# Mutations in a minibinder against a Micrococcales DUF3846 protein

Target, a DUF3846 domain-containing protein from Micrococcales (possibly a single domain of it): MKLMGIRATADGRADGVVVNVGTSVLAGLQAQIGCGVVDVVRLPNGIEAWVDDNGAYTAEVNPAATVAAVVLGRSRTADPLYGPVLFLSADRAGDVRSLSPDQYKAVTAAFEQAHAALERAEALSAALHQ

Starting binder, 75 residues: MDRDRRRLRDGAYIDENGNFRRRGGYGRRRAEDDDDISQFLELLIKLALDDDLSPDEEERLVPYYRRFFDYPRRR

Folding the sequences together gives this model.
């Protein structure tokens, strides 16, 4: 069984990915995130962000994913996301699902906003540095 | 509360916020060590939501941006 998601790395990339969950959902998540213990952040509209549970200690902050999660409706005061972040859906029973077309579009749009913010920050840094 | 019924195999569970957690004494490093990260992300969030930054906020954003994106990336 394969799931369609978006995987964002701390360097700012966000790409569509196919997650293989044929042996287990946990194993599929572990493979995409690169960790032994995963954590889930629930977002509005059935979207979930999966992360390394120890990411704050083992990985770098993921600024684009952190901003994108807030654009998607996460609290502005929530902890940062660290390392690779895998966006998937969940149904009402809590089972992991592929992003729907509308969810995929929402995540993509949130990353466009996050990337635009980073570009503005870069431009401010260049303009104010002398 | 029945949060413990959400525990998964190998000592893991999903907490009341929907976060997949593991059982055990692992604490995160906390707020004082992450304050610069939190402030940087707050300013980025403002930019992403098309809020204007004040001049003071713009000046604070620059050193945060450089800390997270210039080092160790050098030309």
């Amino acid at each position: 069984m394969k799931l369609m998601g978006i995987r964002a790395t701390a360097d700012g990339r966000a790409d569509g990915v196919v997650v293989n969950v044929g042996t287990s959902v946990l194993a599929g998540l572990q493979a995409q995130i690169g960790c032994g213990v995963v954590d889930v952040v629930r977002l509005p509209n059935g979207i979930e962000a999966w992360v390394d549970d120890n990411g704050a200690y083992t990985a770098e902050v993921n600024p684009a994913a952190t901003v994108a999660a807030v654009v998607l409706g996460r609290s502005r005061t929530a902890d940062p996301l660290y390392g690779p972040v895998l966006f998937l859906s969940a149904d009402r029973a809590g089972d992991v699902r592929s992003l729907s077309p509308d969810q995929y579009k929402a995540v993509t749009a949130a990353f466009e906003q996050a990337h635009a913010a980073l570009e503005r920050a870069e431009a401010l840094s260049a303009a104010l540095h002398q | 509360m029945d949060r413990d019924r959400r525990r998964l195999r190998d000592g893991a569970y999903i907490d009341e916020n929907g976060n997949f957690r593991r059982r055990g004494g692992y604490g995160r490093r906390r707020a004082e060590d992450d304050d610069d990260i939190s402030q940087f992300l707050e300013l980025l969030i403002k930019l992403a939501l098309d809020d204007d930054l004040s001049p003071d906020e713009e000046e604070r954003l620059v050193p945060y941006y450089r800390r997270f994106f210039d080092y160790p990336r050098r030309r």

## The site

In the starting model, binder helix 1 laid L41, L44 and I45 across a largely nonpolar target patch including P63, T66, V67, V70 and L118. Binder L47, together with L61, V62 and Y65 of helix 2, followed the target's helical stretch from A117 to L128. A binder strand and an arginine-rich loop reached target W50, Y57 and D79.

All structures and outcomes here were computed, and none was checked by experiment. Each design was made from, and compared with, the baseline: the best design up to that point.

## L61A

L61A was predicted to bind worse and was dropped. In binder helix 2, leucine had rested on target A121, whereas alanine found no steady partner. The binder shifted, and its V62, Y65 and R66 lost contacts with target E122 or S125, suggesting that leucine's bulk helped seat the helix.

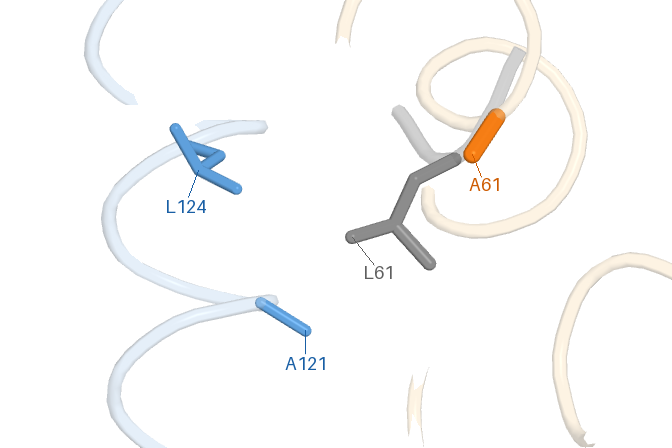
Binder L61A beside target A121 and L124, with the old side chain gray, the new one orange and target residues blue. Throughout, dashed lines are the polar contacts of just the one model drawn; only those that persist from model to model count as bonds in the text.

## R28L/A48G/L53F

R28L/A48G/L53F was computed to be unfavorable and was not kept. Binder loop residue 28 lost its salt bridge to target D79, while F53, in another loop, only grazed target R120. In helix 1, G48 retained the backbone hydrogen bond to target Q113. Glycine may have loosened the helix, but no mutation was tested alone.

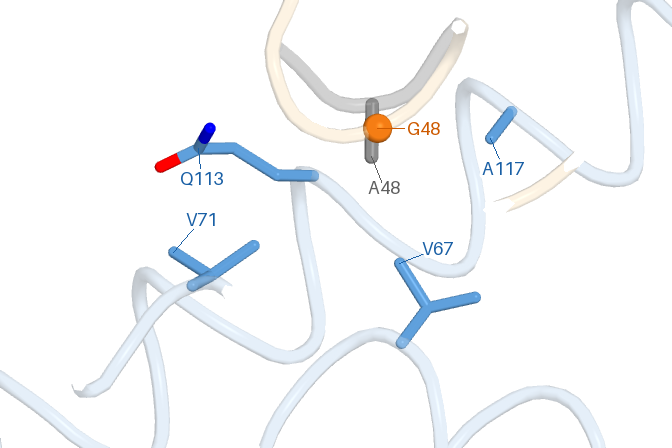
Binder A48G with target V67, V71, Q113 and A117.

## R21Q/D50F

R21Q/D50F left predicted binding about the same, so the baseline stood. Binder strand position 21 had no steady contact in either form, and loop position 50 traded a marginal contact with target R120 for one with R76. The added aromatic ring apparently found little surface to cover.

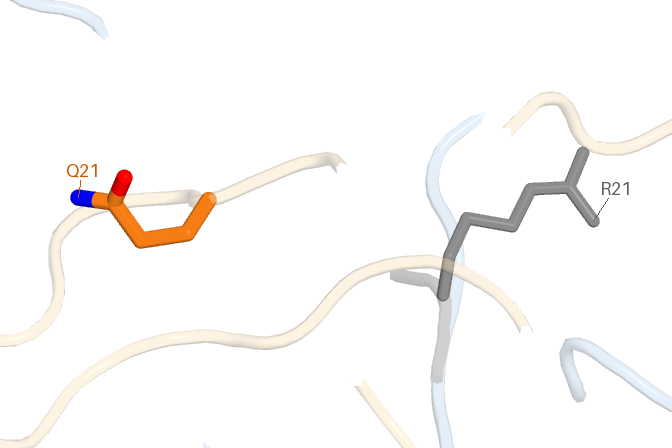
Binder R21Q, with the old binder overlaid on the new pose.

## G18Q

G18Q was expected to make little difference and was not retained. Neither side of this swap, in binder strand 2, engaged the target steadily. The pose moved and binder R29 stopped packing against target Y57, at no evident cost.

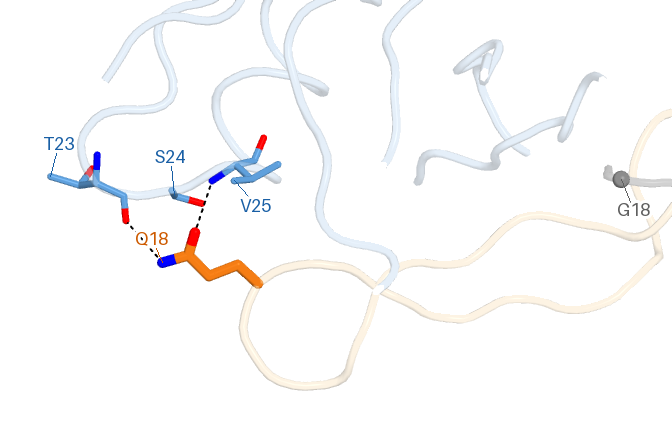
Binder G18Q near target T23, S24 and V25, with the old binder overlaid on the new pose.

## R28A/D36E

R28A/D36E was computed to be neutral, leaving the baseline in place. Alanine removed the binder loop's salt bridge to target D79, and helix 1 position 36 remained without a steady partner. That bridge therefore seemed dispensable, and an unlikely sole cause of the R28L/A48G/L53F result.

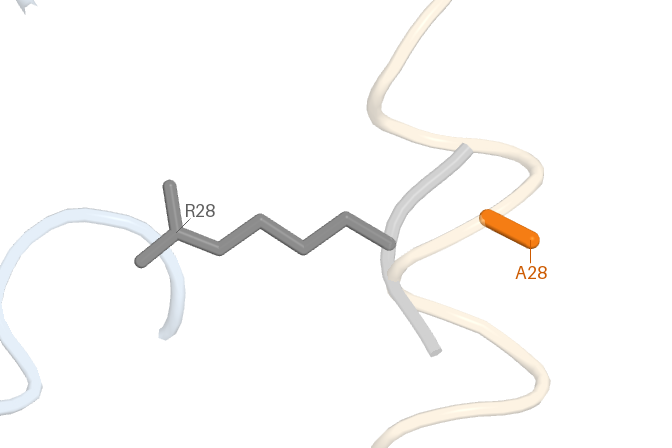
Binder R28A, with the old binder superimposed on the new pose.

## L41K/L49F

L41K/L49F was predicted to bind better and became the baseline. Both mutations lay in binder helix 1. L41 had covered target P63, T66 and P80; lysine kept T66 and hydrogen-bonded to the backbone of target R76 and A78. Its hydrocarbon stem and terminal amine plausibly suited a spot where packing surface meets backbone carbonyls.

Binder L49 had only brushed target V71 and R76, whereas the larger phenylalanine settled on the nonpolar V70 and V71. In the shifted pose, binder F40 picked up target P63, and binder R9 reached target W50 and G94. Either mutation, or both, could have supplied the gain.

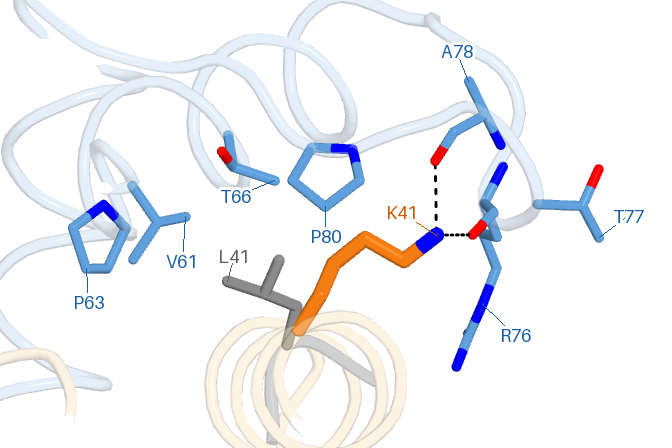
Binder L41K among target P63, T66, R76, A78 and P80.

## K46E/L47E/R74K

K46E/L47E/R74K was expected to hurt greatly and was discarded. The binder could not be placed reliably, so its new contacts were unknown. Previously, L47 in helix 1 had lain against target A117, R120 and A121, binder K46 had skimmed target R76, and R74 in helix 2 had paired with target E122. Putting a charge into L47's packing site was a plausible cause, though not an isolated one.

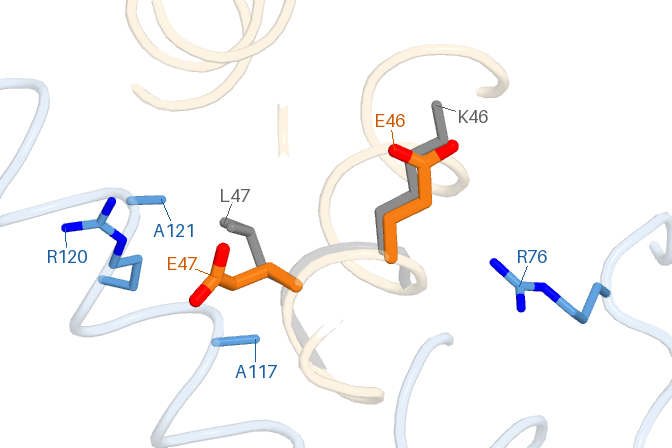
Binder L47E and K46E with target R76, A117, R120 and A121.

## E58N/R73T

Predicted binding was far worse with E58N/R73T, which was rejected. In binder helix 2, E58 had leaned on target L124, but the shorter asparagine scarcely reached L124 or L128. Threonine gave up binder R73's salt bridge to target E122. The pose shifted and binder V62 also left target L124, suggesting that one or both long side chains had helped position the helix.

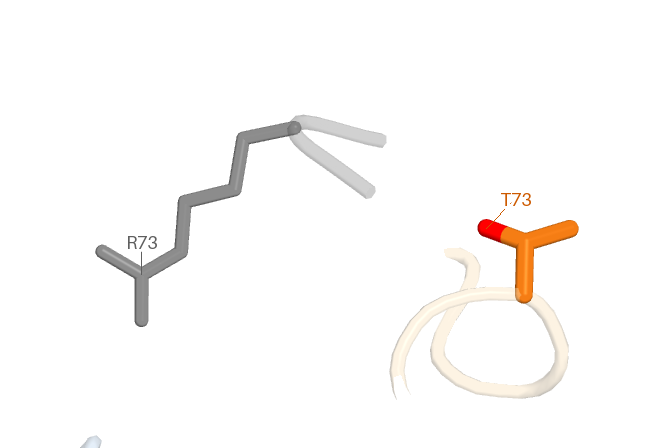
Binder R73T, with the old binder laid over the new pose.

## E16D/G27Q/R29P

E16D/G27Q/R29P was computed to be favorable, and all three loop mutations entered the baseline. Binder D16 gained only a faint contact with target S24, and Q27 had no steady partner. Proline lost binder R29's backbone hydrogen bond and most of its packing with target Y57, which binder R28 now lay against. Binder P72 also reached target E60, while binder R9 left target W50 and G94. These exchanges did not clearly explain the gain; removing glycine and adding proline may have stiffened the loop.

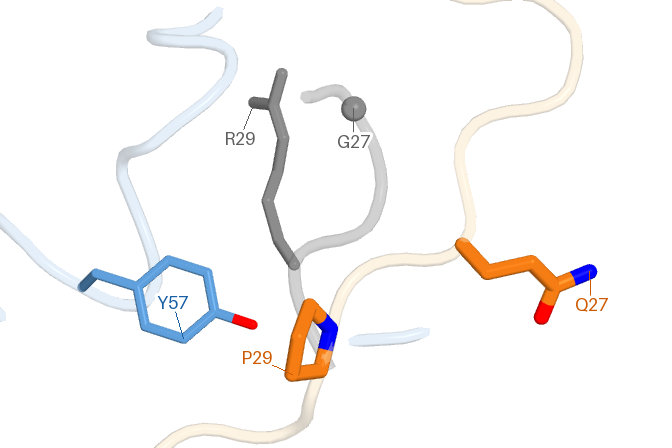
Binder R29P and G27Q near target Y57, with the old binder overlaid on the new pose.

## P72V

P72V was expected to help and was carried forward. Late in binder helix 2, proline had contacted only target E60. Valine kept that contact and added the target's loop residues A10 and D11, while binder R6 reached target W50. The branched side chain probably fitted this edge better, and restoring a backbone NH may have steadied the helix.

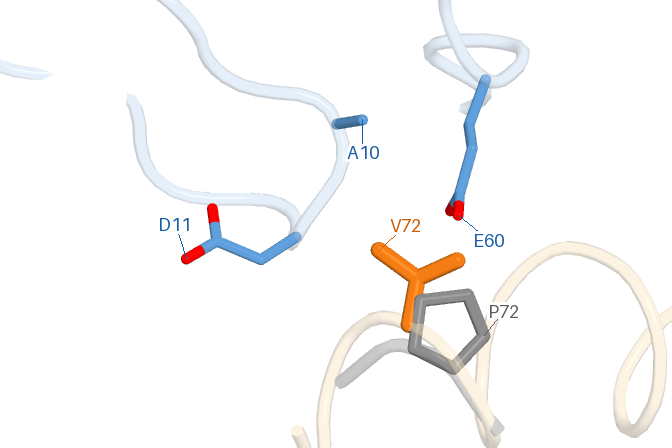
Binder P72V with target A10, D11 and E60.

## N19K

With N19K, the design was predicted to bind about as well, and the baseline stayed. Binder strand position 19 made no steady contact either way. As the pose moved, binder R3 met target D95 and binder R6 left target W50, so the W50 contact appeared replaceable.

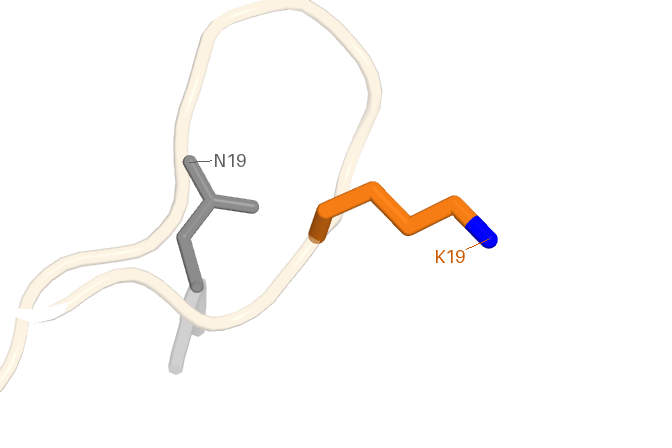
Binder N19K, with the old binder superimposed on the new pose.

## R9Q/Y65F/D70E

R9Q/Y65F/D70E was computed to be roughly neutral and was not adopted. In binder helix 2, F65 preserved tyrosine's packing against target A121, E122 and S125 and added L118, suggesting that the ring mattered more than the hydroxyl. Binder E70 just reached target S125, and loop position 9 had no steady partner before or after.

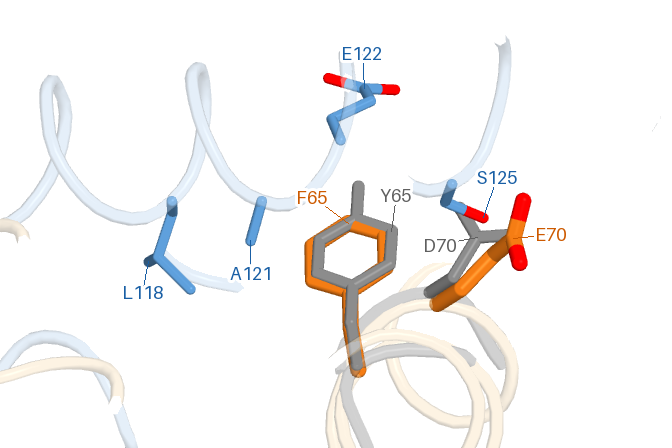
Binder Y65F and D70E with target L118, A121, E122 and S125.

## R7K

R7K was expected neither to help nor to hurt and was left out. It conserved positive charge in a binder loop, where neither side chain held on to the target.

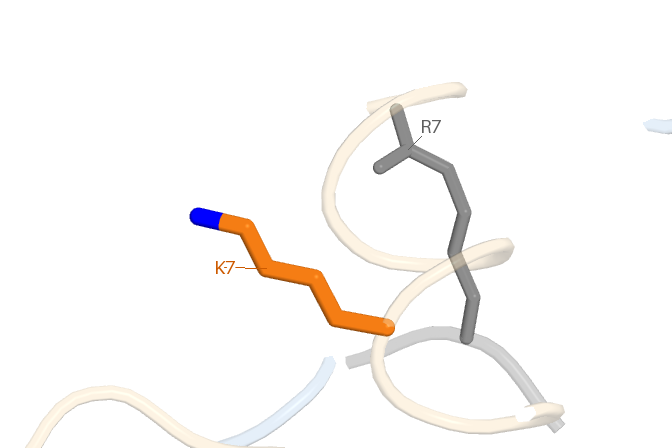
Binder R7K, with the old binder laid over the new pose.

## L47A/V62A

L47A/V62A was predicted to bind far worse and was dropped. In binder helix 1, A47 still touched target A117 but lost both packing and a backbone hydrogen bond with R120. Binder D50's salt bridge to that arginine also disappeared. In helix 2, A62 retained valine's target partners, L124, S125 and L128, though with less surface to offer. The contacts pointed toward position 47, without excluding a cost at 62.

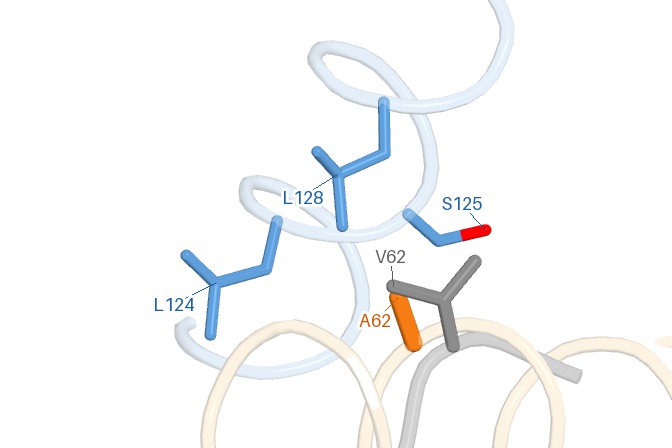
Binder V62A against target L124, S125 and L128.

## R28A/I37V

R28A/I37V was computed to be strongly unfavorable, so the baseline held. Binder A28 kept only a trace of arginine's contact with target Y57. In helix 1, V37 still met target V61 and P80, with one carbon fewer. R28A had been tolerated alongside D36E, but the arginine then faced target D79. Its new role may have made it more important, or the smaller valine may have packed less well.

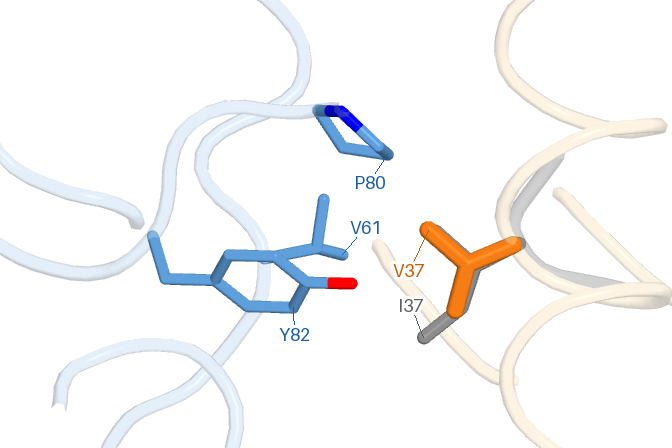
Binder I37V with target V61, P80 and Y82.

## F68Y

F68Y was expected to hurt and was not kept. In binder helix 2, phenylalanine had rested on target V61. Tyrosine instead contacted target P63 and hydrogen-bonded to the backbone of A10 and D11. The pose shifted, costing binder R66 a hydrogen bond to target S125 and binder F69 its contact with target D11. The new bonds apparently did not repay the rearrangement.

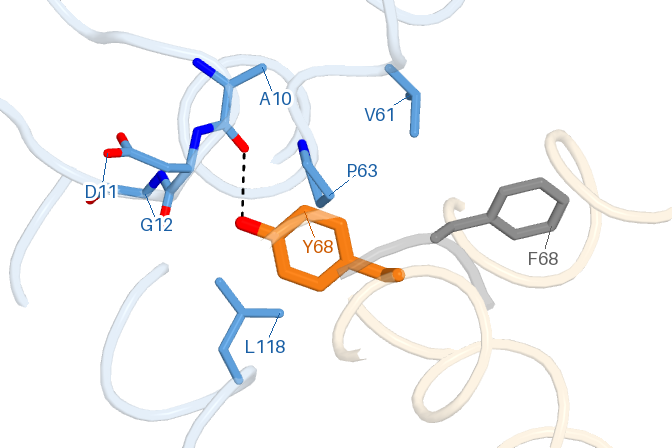
Binder F68Y among target A10, D11, V61 and P63.

## R22G/K41Y/F68Y

The R22G/K41Y/F68Y design was predicted to bind much worse and was discarded. Binder Y41 spread over target V61, P63, T66 and P80 but lacked lysine's hydrogen bonds to the R76 and A78 backbone. Binder residue 68 moved from target V61 to P63 and L118, and G22 in strand 2 lost a light contact with target D53. Since F68Y alone cost less, the lost bonds or a more flexible strand probably added to the penalty.

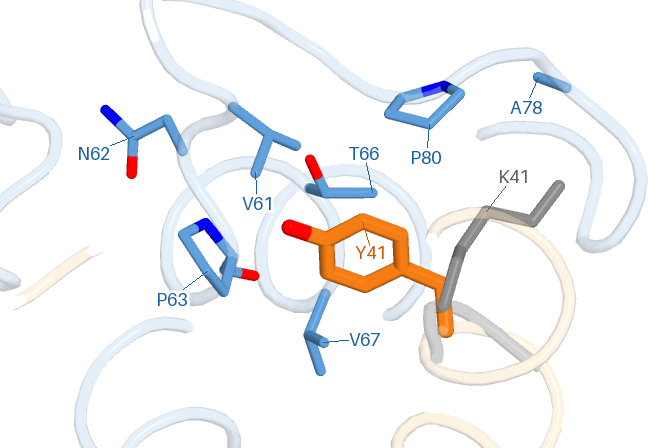
Binder K41Y with target V61, P63, T66, A78 and P80.

## Y13W/I45Y/F68Y

Y13W/I45Y/F68Y was computed to be highly unfavorable and was rejected. In binder strand 1, W13 reached target L26 and V37, where tyrosine had made no steady contact. In helix 1, Y45 added target T66 and V67 to isoleucine's partners, V70 and R76. However, binder K41 lost target T66, binder V62 lost target L124, and Y68 only skimmed target V61 and P63. The larger rings may have displaced useful packing, compounding the cost of F68Y.

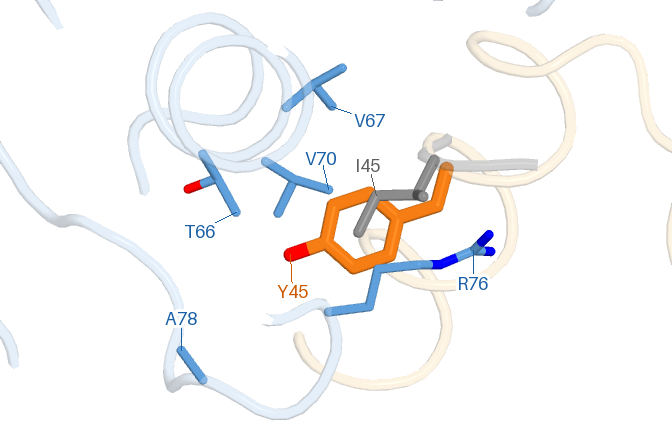
Binder I45Y with target T66, V67, V70, R76 and A78.

## The final design

The best design combined E16D/G27Q/R29P/L41K/L49F/P72V. It was predicted to bind far better than the start, with a confidently modelled interface.

Final sequence: MDRDRRRLRDGAYIDDNGNFRRRGGYQRPRAEDDDDISQFKELLIKLAFDDDLSPDEEERLVPYYRRFFDYVRRR

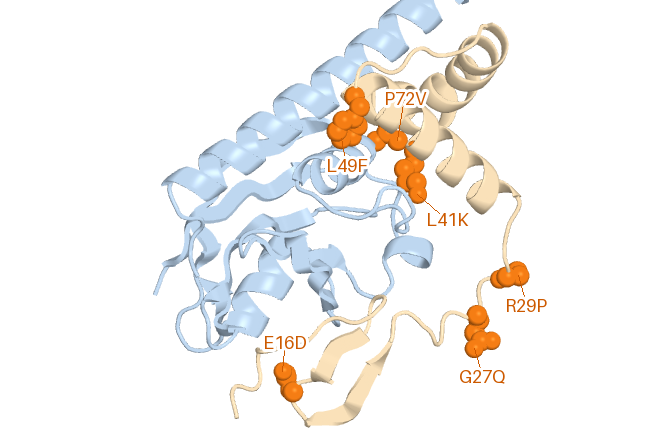
The final complex, with the target pale blue, the binder pale orange and side chains that differ from the start as orange spheres.

## What the target wants

The predictions favored two helices with closely fitted nonpolar side chains and polar contacts at their edges. On binder helix 1, that meant aliphatic I37, L44, I45 and L47. It also meant a pair introduced together: lysine at 41, reaching the backbone of target R76 and A78, and phenylalanine at 49, covering target V70 and V71.

On binder helix 2, the models favored L61, V62 and an aromatic ring at 65 along target A121 to L128, phenylalanines at 68 and 69 over target V61 and P63, and valine at 72 beside target A10, D11 and E60. They also favored keeping binder E58 against target L124 and binder R73 paired with target E122. The preferred binder loops carried D16, Q27 and P29, with R28 on target Y57.

The predictions argued against shrinking binder L61 or adding a hydroxyl to F68. With less certainty, because the mutations came in groups, they argued against shrinking or charging binder L47, trimming R28 and I37 together, and placing tyrosine at 41 or 45. Single mutations at positions without target contacts changed little, and extra contacts alone did not ensure better predicted binding.